The target was an aldehyde-activating protein from Alphaproteobacteria.

Target sequence: MTGKCLCGEASVTIDAKPEFINDCNCSLCRKAGGAWGYFPSASVQTSGKTFSISRPDKNPPSVEIHSCETCATTTHWVLTKSFKDQNPSVDQMGVNMRLFDPDELEGVEVRFPNGKDWVGEGPFGYRRTALTISGSTPW

Starting minibinder sequence: AYRERLLELMQQVERANTAGDFDLARAKAEELIALTKKGAGDASQDPIAKMESIYSTSPPSDKDAYKRIINAAFMILLELELSD

A model of the two together, with the target as the first chain:
């Protein structure tokens, strides 16, 4: 299945629906418009020109966020080179599941982590109960 | 502090596993799991359960098991990367 940016020049192709979607409310995810499915990098093909950023407040950052060079639609994140070099066993990337029509995502669980209100200790919780995408529970 | 400790333990498991020092790899994996359980919220329960299952069911010399534990721990780190 293939998701495209607004102008169609950048795309992401995945072999299967993700196990779940993380719809986080942190400043990055809200402002970039990203809600993430996670995949082994070998299962994802990216096409088209993108630019990337890393969060300067994460030191060192583990991920870089990619957006279409033309229309700025957020497409995916990948591990930074430095993180991958230091953690070679980690093999994950993120796909912005907003690139796909919600009808293509029927049956996928959406989780709502509370990244906005996390207080700096431990893993964080959810801001609302997860939903499974369907006609009666749209995303 | 928590983010830095999580990164440090992930790298210690990685280095011990690569070196074939399975006594150390197992000890550091146990410390990693214990750290993630400390202050755990709802969002971390699946990766923690996965790490615990792999740790308890895999032989100490299973290199792939440590890689899978590191990958599960990364899902917790990722929540921190996406937080304010």
């Amino acid at each position: 299945m293939t998701g495209k940016c607004l102008c169609g020049e950048a795309s992401v192709t995945i072999d299967a629906k993700p196990e779940f979607i993380n719809d986080c409310n942190c400043s990055l995810c809200r402002k970039a418009g990203g809600a993430w499915g996670y995949f082994p990098s070998a299962s994802v093909q990216t096409s088209g020109k993108t630019f990337s950023i890393s969060r300067p407040d994460k030191n060192p950052p583990s991920v870089e966020i990619h957006s279409c060079e033309t229309c700025a639609t957020t497409t995916h994140w990948v591990l930074t080179k430095s993180f991958k070099d230091q953690n070679p066993s980690v093999d994950q990337m993120g796909v912005n599941m907003r690139l796909f029509d919600p009808d293509e995502l029927e049956g996928v669980e959406v989780r709502f982590p509370n990244g906005k209100d996390w207080v700096g200790e431990g893993p964080f919780g959810y801001r609302r109960t997860a939903l499974t995408i369907s006609g009666s529970t749209p995303w | 502090a928590y983010r830095e400790r999580l990164l440090e333990l992930m790298q210690q498991v990685e280095r011990a596993n690569t070196a074939g020092d399975f006594d150390l790899a197992r000890a550091k994996a146990e410390e990693l799991i214990a750290l993630t359980k400390k202050g755990a919220g709802d969002a971390s329960q699946d990766p923690i359960a996965k790490m615990e299952s792999i740790y308890s069911t895999s032989p100490p010399s299973d290199k792939d098991a440590y890689k899978r534990i590191i990958n599960a721990a990364f899902m917790i780190l990722l929540e921190l990367e996406l937080s304010d």

All structures and binding effects described here were predicted by a model, and experiments might show something different.

## Design 1: Phe74Ile

The binder replacement Phe74Ile was predicted to be deleterious relative to the starting design. From helix 4, Phe74 had rested against the target's Trp77, Leu79, Phe83, Val90 and Gln92. Isoleucine no longer reached the strand residues Trp77 and Leu79, and some packing was lost elsewhere. This largely hydrophobic patch probably needed the reach of an aromatic ring, and Phe74 was retained.

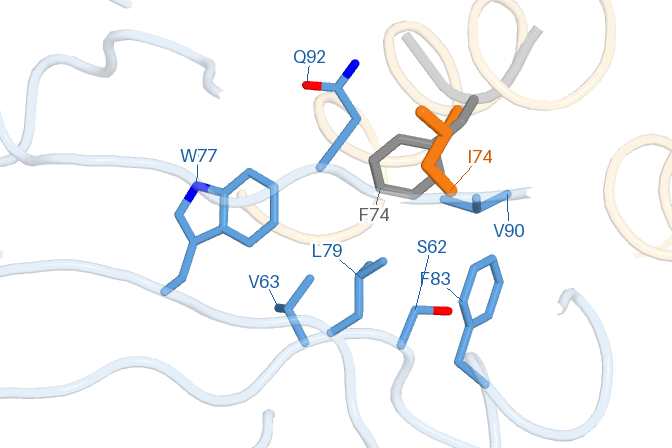
Phe74Ile, with the old side chain gray, the new one orange, and target residues including Trp77, Leu79 and Phe83 blue. Here and below, any dashes link polar atoms that lie close in one sampled model; the text goes by what most predictions agree on, which may be fewer bonds.

## Design 2: Asp42Pro/Leu82Phe

With Asp42Pro/Leu82Phe, predicted affinity increased. In the binder's C-terminal loop, Leu82 had contacted target Cys29, whereas phenylalanine also reached Leu28, Trp36, Ile65 and Trp77. In helix 3, proline kept the aspartate's contact with target Tyr126 and added Gly125. Either fuller hydrophobic burial or the fit of the rigid proline ring could have accounted for the gain. Both replacements were carried forward in the best design so far.

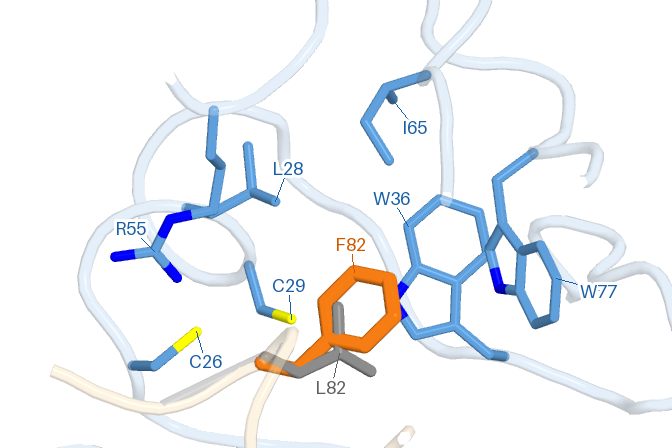
Leu82Phe among target Leu28, Cys29, Trp36, Ile65 and Trp77.

## Design 3: Glu79Gln

Glu79Gln was predicted to be neutral against the best design so far. At this helix 4 position, glutamate and glutamine both lay against target Phe124. The two have nearly the same shape, so the result suggested that the negative charge contributed little. Glu79 stayed.

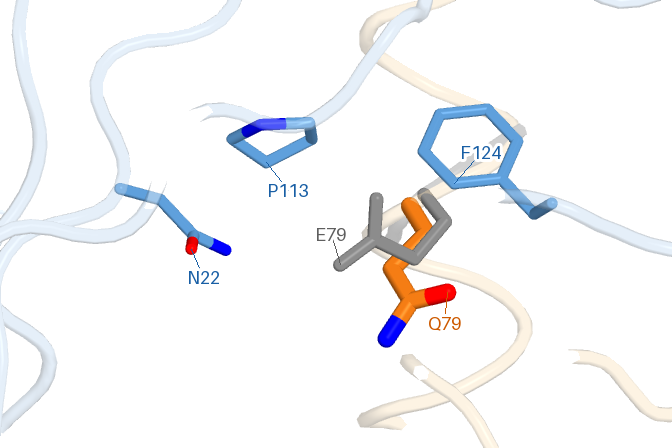
Glu79Gln beside target Asn22, Pro113 and Phe124.

## Design 4: Leu80Phe

Leu80Phe was favored by the calculation. Near the end of helix 4, leucine had touched target Trp118 while its backbone hydrogen-bonded to Lys58. Phenylalanine preserved both interactions and extended to target Gly120. Elsewhere, binder Gln11, Glu79 and Glu81 gained contacts, while Glu14 lost some packing. A broad ring plausibly covered the target's tryptophan-bearing loop more fully, and Phe80 became part of the best design so far.

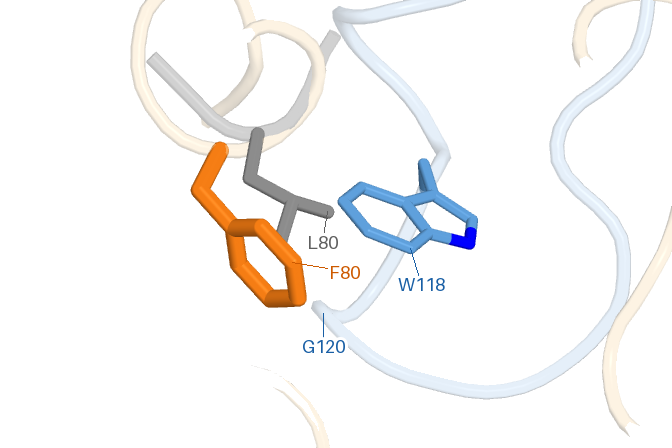
Leu80Phe next to target Trp118 and Gly120.

## Design 5: Asn71Gln

Asn71Gln made the design less likely to bind, by the model. In helix 4, Asn71 had hydrogen-bonded to the backbone of target Asp91 and nestled against Gln92. Glutamine kept the bond but lost the packing, suggesting that its extra methylene fitted this loop less closely. The replacement was dropped.

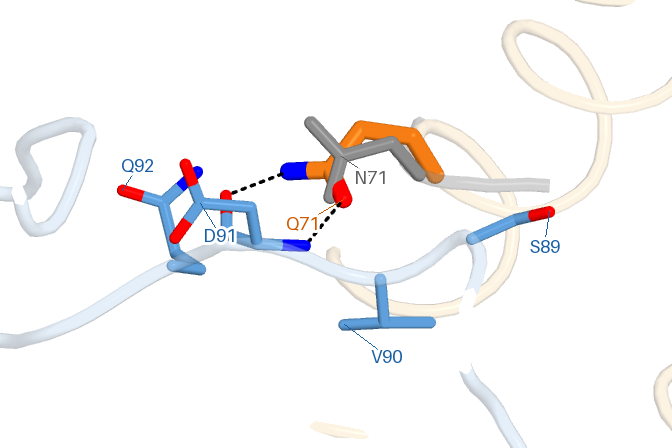
Asn71Gln alongside target Ser89, Val90, Asp91 and Gln92.

## Design 6: Ile70Ser/Ser83Tyr

The pair Ile70Ser/Ser83Tyr was disfavored by the calculation. Ile70, in binder helix 4, had leaned on target Ser89, which the smaller serine only grazed. In the binder's terminal loop, tyrosine kept the backbone bonds to target Arg55 and Lys58 and extended the packing beyond Gly115 and Trp118 to Lys58, Val119 and Gly120. Meanwhile, helix 1 lost contacts with target Phe83 and Asn87. The losses may have outweighed the added surface, but neither replacement was tested alone, and neither was kept.

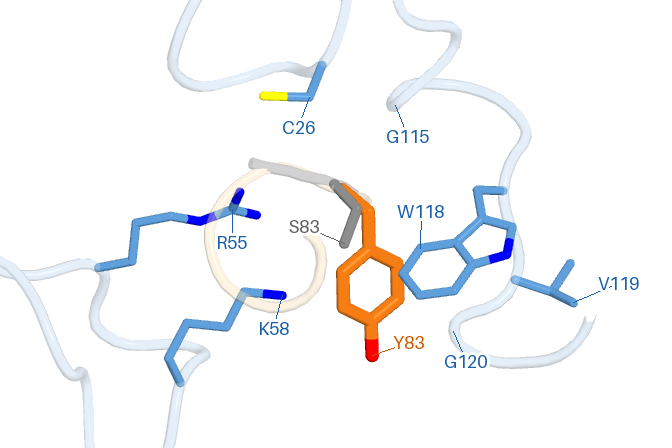
Ser83Tyr with target Arg55, Lys58, Gly115, Trp118, Val119 and Gly120.

## Design 7: Gly41Ile/Ser83Asp

After Gly41Ile/Ser83Asp, predicted affinity decreased. Isoleucine settled against target Phe124, which the binder's loop glycine had scarcely reached. Aspartate formed salt bridges with target Arg55 and Lys58, but gave up serine's backbone bond to Lys58 and its contacts with Gly115 and Trp118. The charge pairs may not have repaid those losses and the cost of stripping water from a carboxylate, although losing a flexible glycine could also have mattered. Both replacements were set aside.

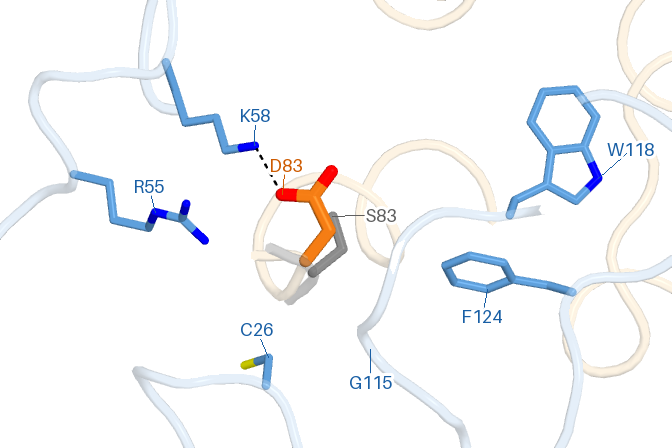
Ser83Asp near target Arg55, Lys58, Gly115 and Trp118.

## Design 8: Glu81His/Phe82Lys

Glu81His/Phe82Lys was predicted to be deleterious, and the binder shifted on the target. At the end of helix 4, Glu81 had hydrogen-bonded to target Arg55 and Ser62; histidine instead touched Cys24 and Cys26 and bonded to Tyr38. Lysine left the hydrophobic pocket that Phe82 had occupied and lay against target Trp118 and Val119. A charged amine probably suited that pocket poorly, though either replacement could have driven the shift. The best design so far was unchanged.

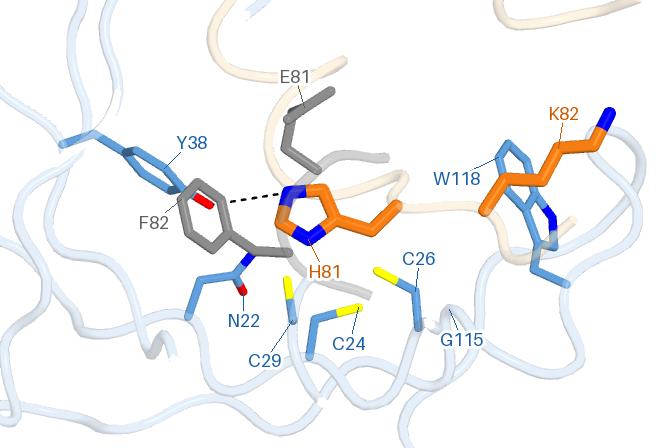
Glu81His/Phe82Lys, with the old binder overlaid on the new pose, near target Cys24, Cys26, Tyr38 and Trp118.

## Design 9: Asp84Gly

Asp84Gly left predicted affinity about the same. The binder's terminal aspartate had contacted target Cys26, Ser27 and Lys116 and formed a salt bridge with Arg55. Glycine lost the side-chain interactions, yet still hydrogen-bonded to target Ser27 and Gly115 through its backbone. The main chain therefore seemed sufficient to hold this end in place. Asp84 was retained.

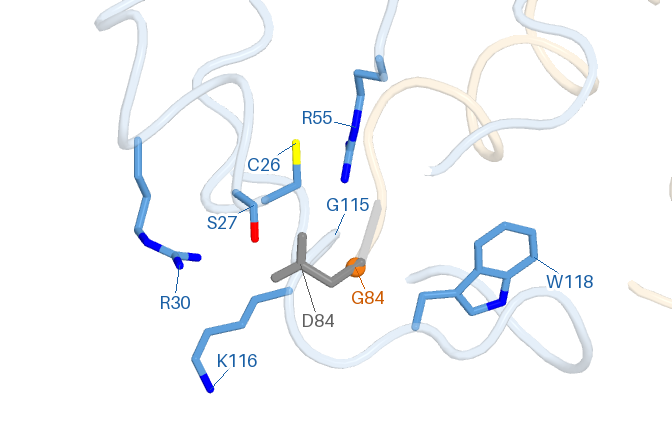
Asp84Gly amid target Cys26, Ser27, Arg55, Gly115 and Lys116.

## Design 10: Gln11Leu/Glu79Ile

Gln11Leu/Glu79Ile was neither favored nor disfavored by the calculation. In helix 1, leucine could not reproduce glutamine's hydrogen bond to target Asn87 and only brushed Gln86. Isoleucine met target Trp118 and Phe124, as glutamate had. Together with Glu79Gln, this suggested that binder position 79 mainly supplied carbon surface to the aromatic rings, although opposing effects within the pair could have cancelled. Neither replacement was adopted.

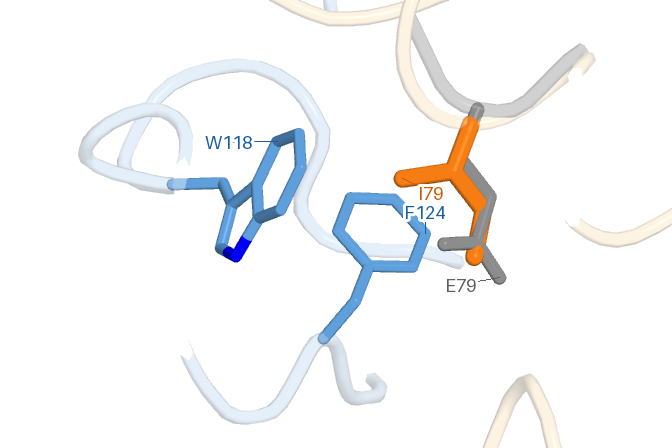
Glu79Ile beside target Trp118 and Phe124.

## Design 11: Met10Ile/Leu78Tyr

With Met10Ile/Leu78Tyr, predicted affinity decreased sharply. Binder position 10, in helix 1, made only glancing contact before and after. In helix 4, tyrosine kept leucine's contacts with target Tyr38 and Trp77 and added a hydrogen bond to Tyr38, while binder Leu7 parted from target Phe83. These contacts did not explain so large a drop. Tyrosine may have crowded a snug site, or the β-branched isoleucine may have disturbed helix 1. Met10 and Leu78 stayed.

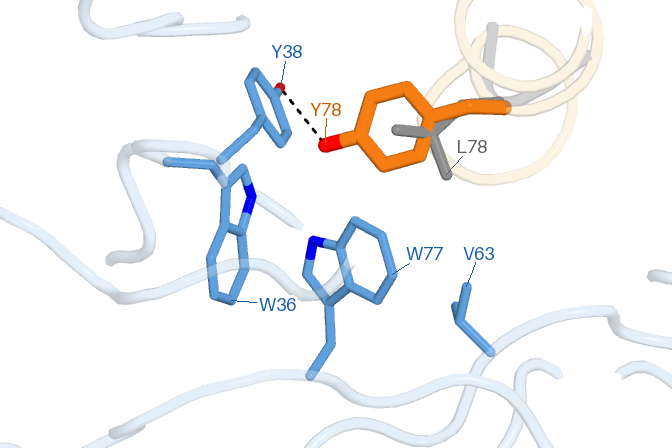
Leu78Tyr among target Trp36, Tyr38, Val63 and Trp77.

## Design 12: Arg3Asp

The charge reversal Arg3Asp was predicted to be neutral. From helix 1, arginine had hydrogen-bonded to the backbone of target Pro60, whereas aspartate found no lasting partner. The salt bridge between binder Asp84 and target Arg55 also disappeared. Both interactions were apparently dispensable, perhaps because water could substitute for them. The replacement was not carried forward.

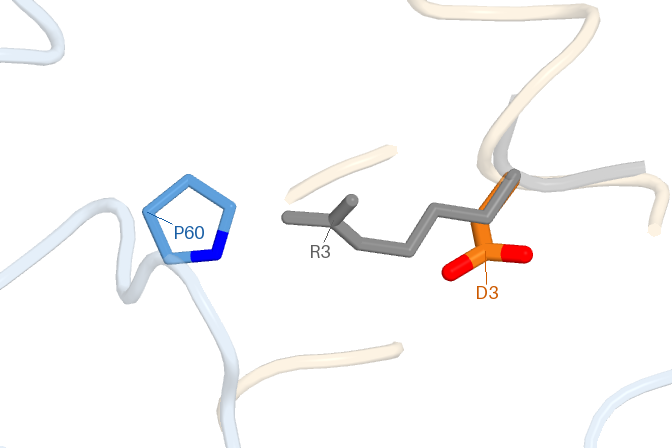
Arg3Asp near target Pro60.

## Design 13: Phe82Ile

Phe82Ile left the design about as likely to bind, by the model. Isoleucine stayed on target Cys29 but exchanged Leu28, Trp36, Ile65 and Trp77 for Cys24, Pro113 and Phe124. This region seemed to offer more than one way to bury a hydrophobic side chain. Since the ring was not essential, the result also cautioned against crediting design 2 to Leu82Phe alone. Phe82 remained.

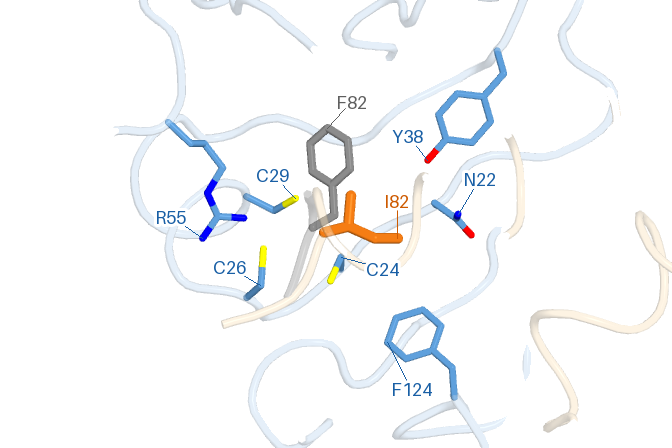
Phe82Ile with target Cys24, Cys26, Cys29 and Phe124.

## Design 14: Glu81Val

Glu81Val was disfavored by the calculation. Glutamate had lain along target Pro61, Ser62 and Val63, hydrogen-bonding to the side chain and backbone of Ser62 and, through its own backbone, to Arg55. Valine still touched Ser62 and Val63 but made none of those bonds, and binder Pro42 lost its packing. The target loop probably preferred a longer side chain able to accept hydrogen bonds. Glu81 was kept.

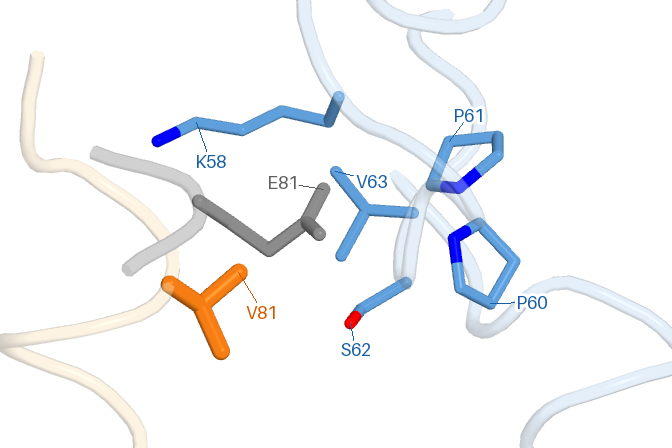
Glu81Val alongside target Pro61, Ser62 and Val63.

## Design 15: Asn71Leu

Asn71Leu was predicted to be strongly deleterious. Leucine touched target Val90 but lost both the hydrogen bond to the Asp91 backbone and the contact with Gln92. Although close to asparagine in size, it has no polar group with which to satisfy that backbone. Glutamine had kept the bond and suffered less, so both the amide and its placement appeared to matter. Asn71 again stayed.

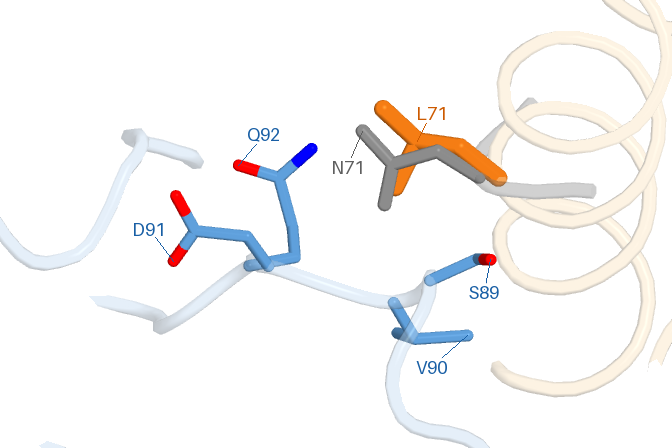
Asn71Leu next to target Val90, Asp91 and Gln92.

## Design 16: Phe80Asn

With Phe80Asn, the design was less likely to bind, by the model. Asparagine retained the backbone bond to target Lys58 and the contact with Trp118, and it hydrogen-bonded to the backbone of Gly120, where the ring had rested. Phenylalanine had now outranked both leucine and asparagine, suggesting that broad aromatic surface was worth more here than an added polar bond. The replacement was discarded.

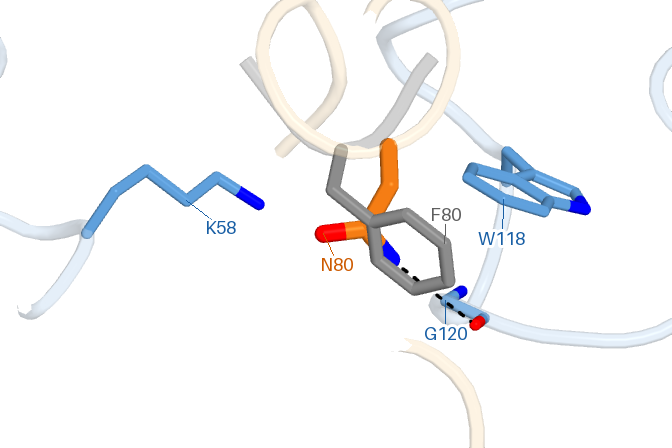
Phe80Asn beside target Lys58, Trp118 and Gly120.

## Design 17: Gly39Asn

Gly39Asn was predicted to be beneficial. In helix 2, glycine had only skimmed target Gly122 and Pro123. Asparagine lay against Gly122 and hydrogen-bonded to its backbone. Binder Tyr2 also gained contacts with target Trp118 and Glu121, although binder Ser83 lost its contact with that tryptophan. A short amide probably suited the accessible backbone of this glycine-rich loop, and the replacement was carried forward.

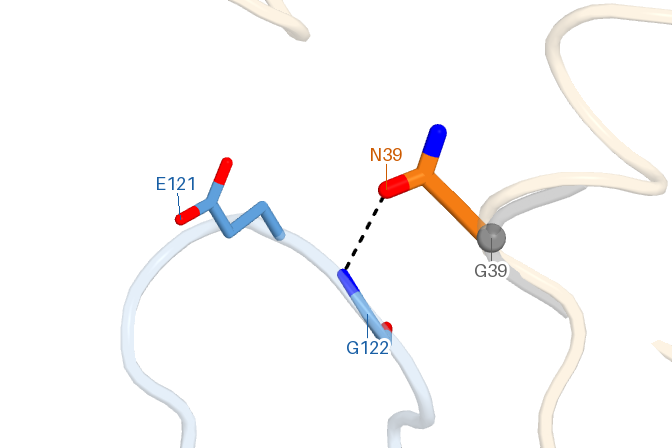
Gly39Asn near target Glu121 and Gly122.

## The final design and the target's preferences

The best design overall carried Gly39Asn/Asp42Pro/Leu80Phe/Leu82Phe. The calculation favored it far above the starting design, and its interface was predicted with confidence.

Final sequence: AYRERLLELMQQVERANTAGDFDLARAKAEELIALTKKNAGPASQDPIAKMESIYSTSPPSDKDAYKRIINAAFMILLEFEFSD

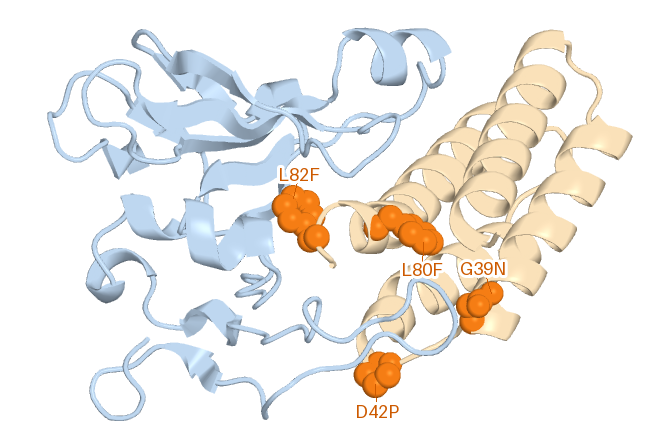
The final complex, with the target pale blue, the binder pale orange, and side chains that differ from the start as orange spheres.

The predictions favored an interface carried by binder helix 4 and the loop after it. Aromatic rings did best at binder position 74, against target Trp77, Leu79 and Phe83, and at position 80, against Trp118 and Gly120. Binder position 82 accepted either phenylalanine or isoleucine near target Cys29, while Leu78 covered target Tyr38 and Trp77. Where target loops offered their backbone, well-placed polar groups were preferred: binder Asn71 at target Asp91, Glu81 at Ser62, and Asn39 at Gly122. Binder Pro42 was favored in combination with Phe82, and positions 3, 79 and 84 tolerated the replacements tried.

The predictions argued against smaller side chains at binder positions 74 and 80, a longer or nonpolar one at 71, and valine at 81. Tyrosine at 78, lysine at 82, and tyrosine or aspartate at 83 also warranted caution, though each was disfavored only as part of a pair. Added hydrogen bonds or salt bridges did not reliably raise predicted affinity; the favored designs extended their contact with the target while preserving the central hydrophobic packing and backbone hydrogen bonds.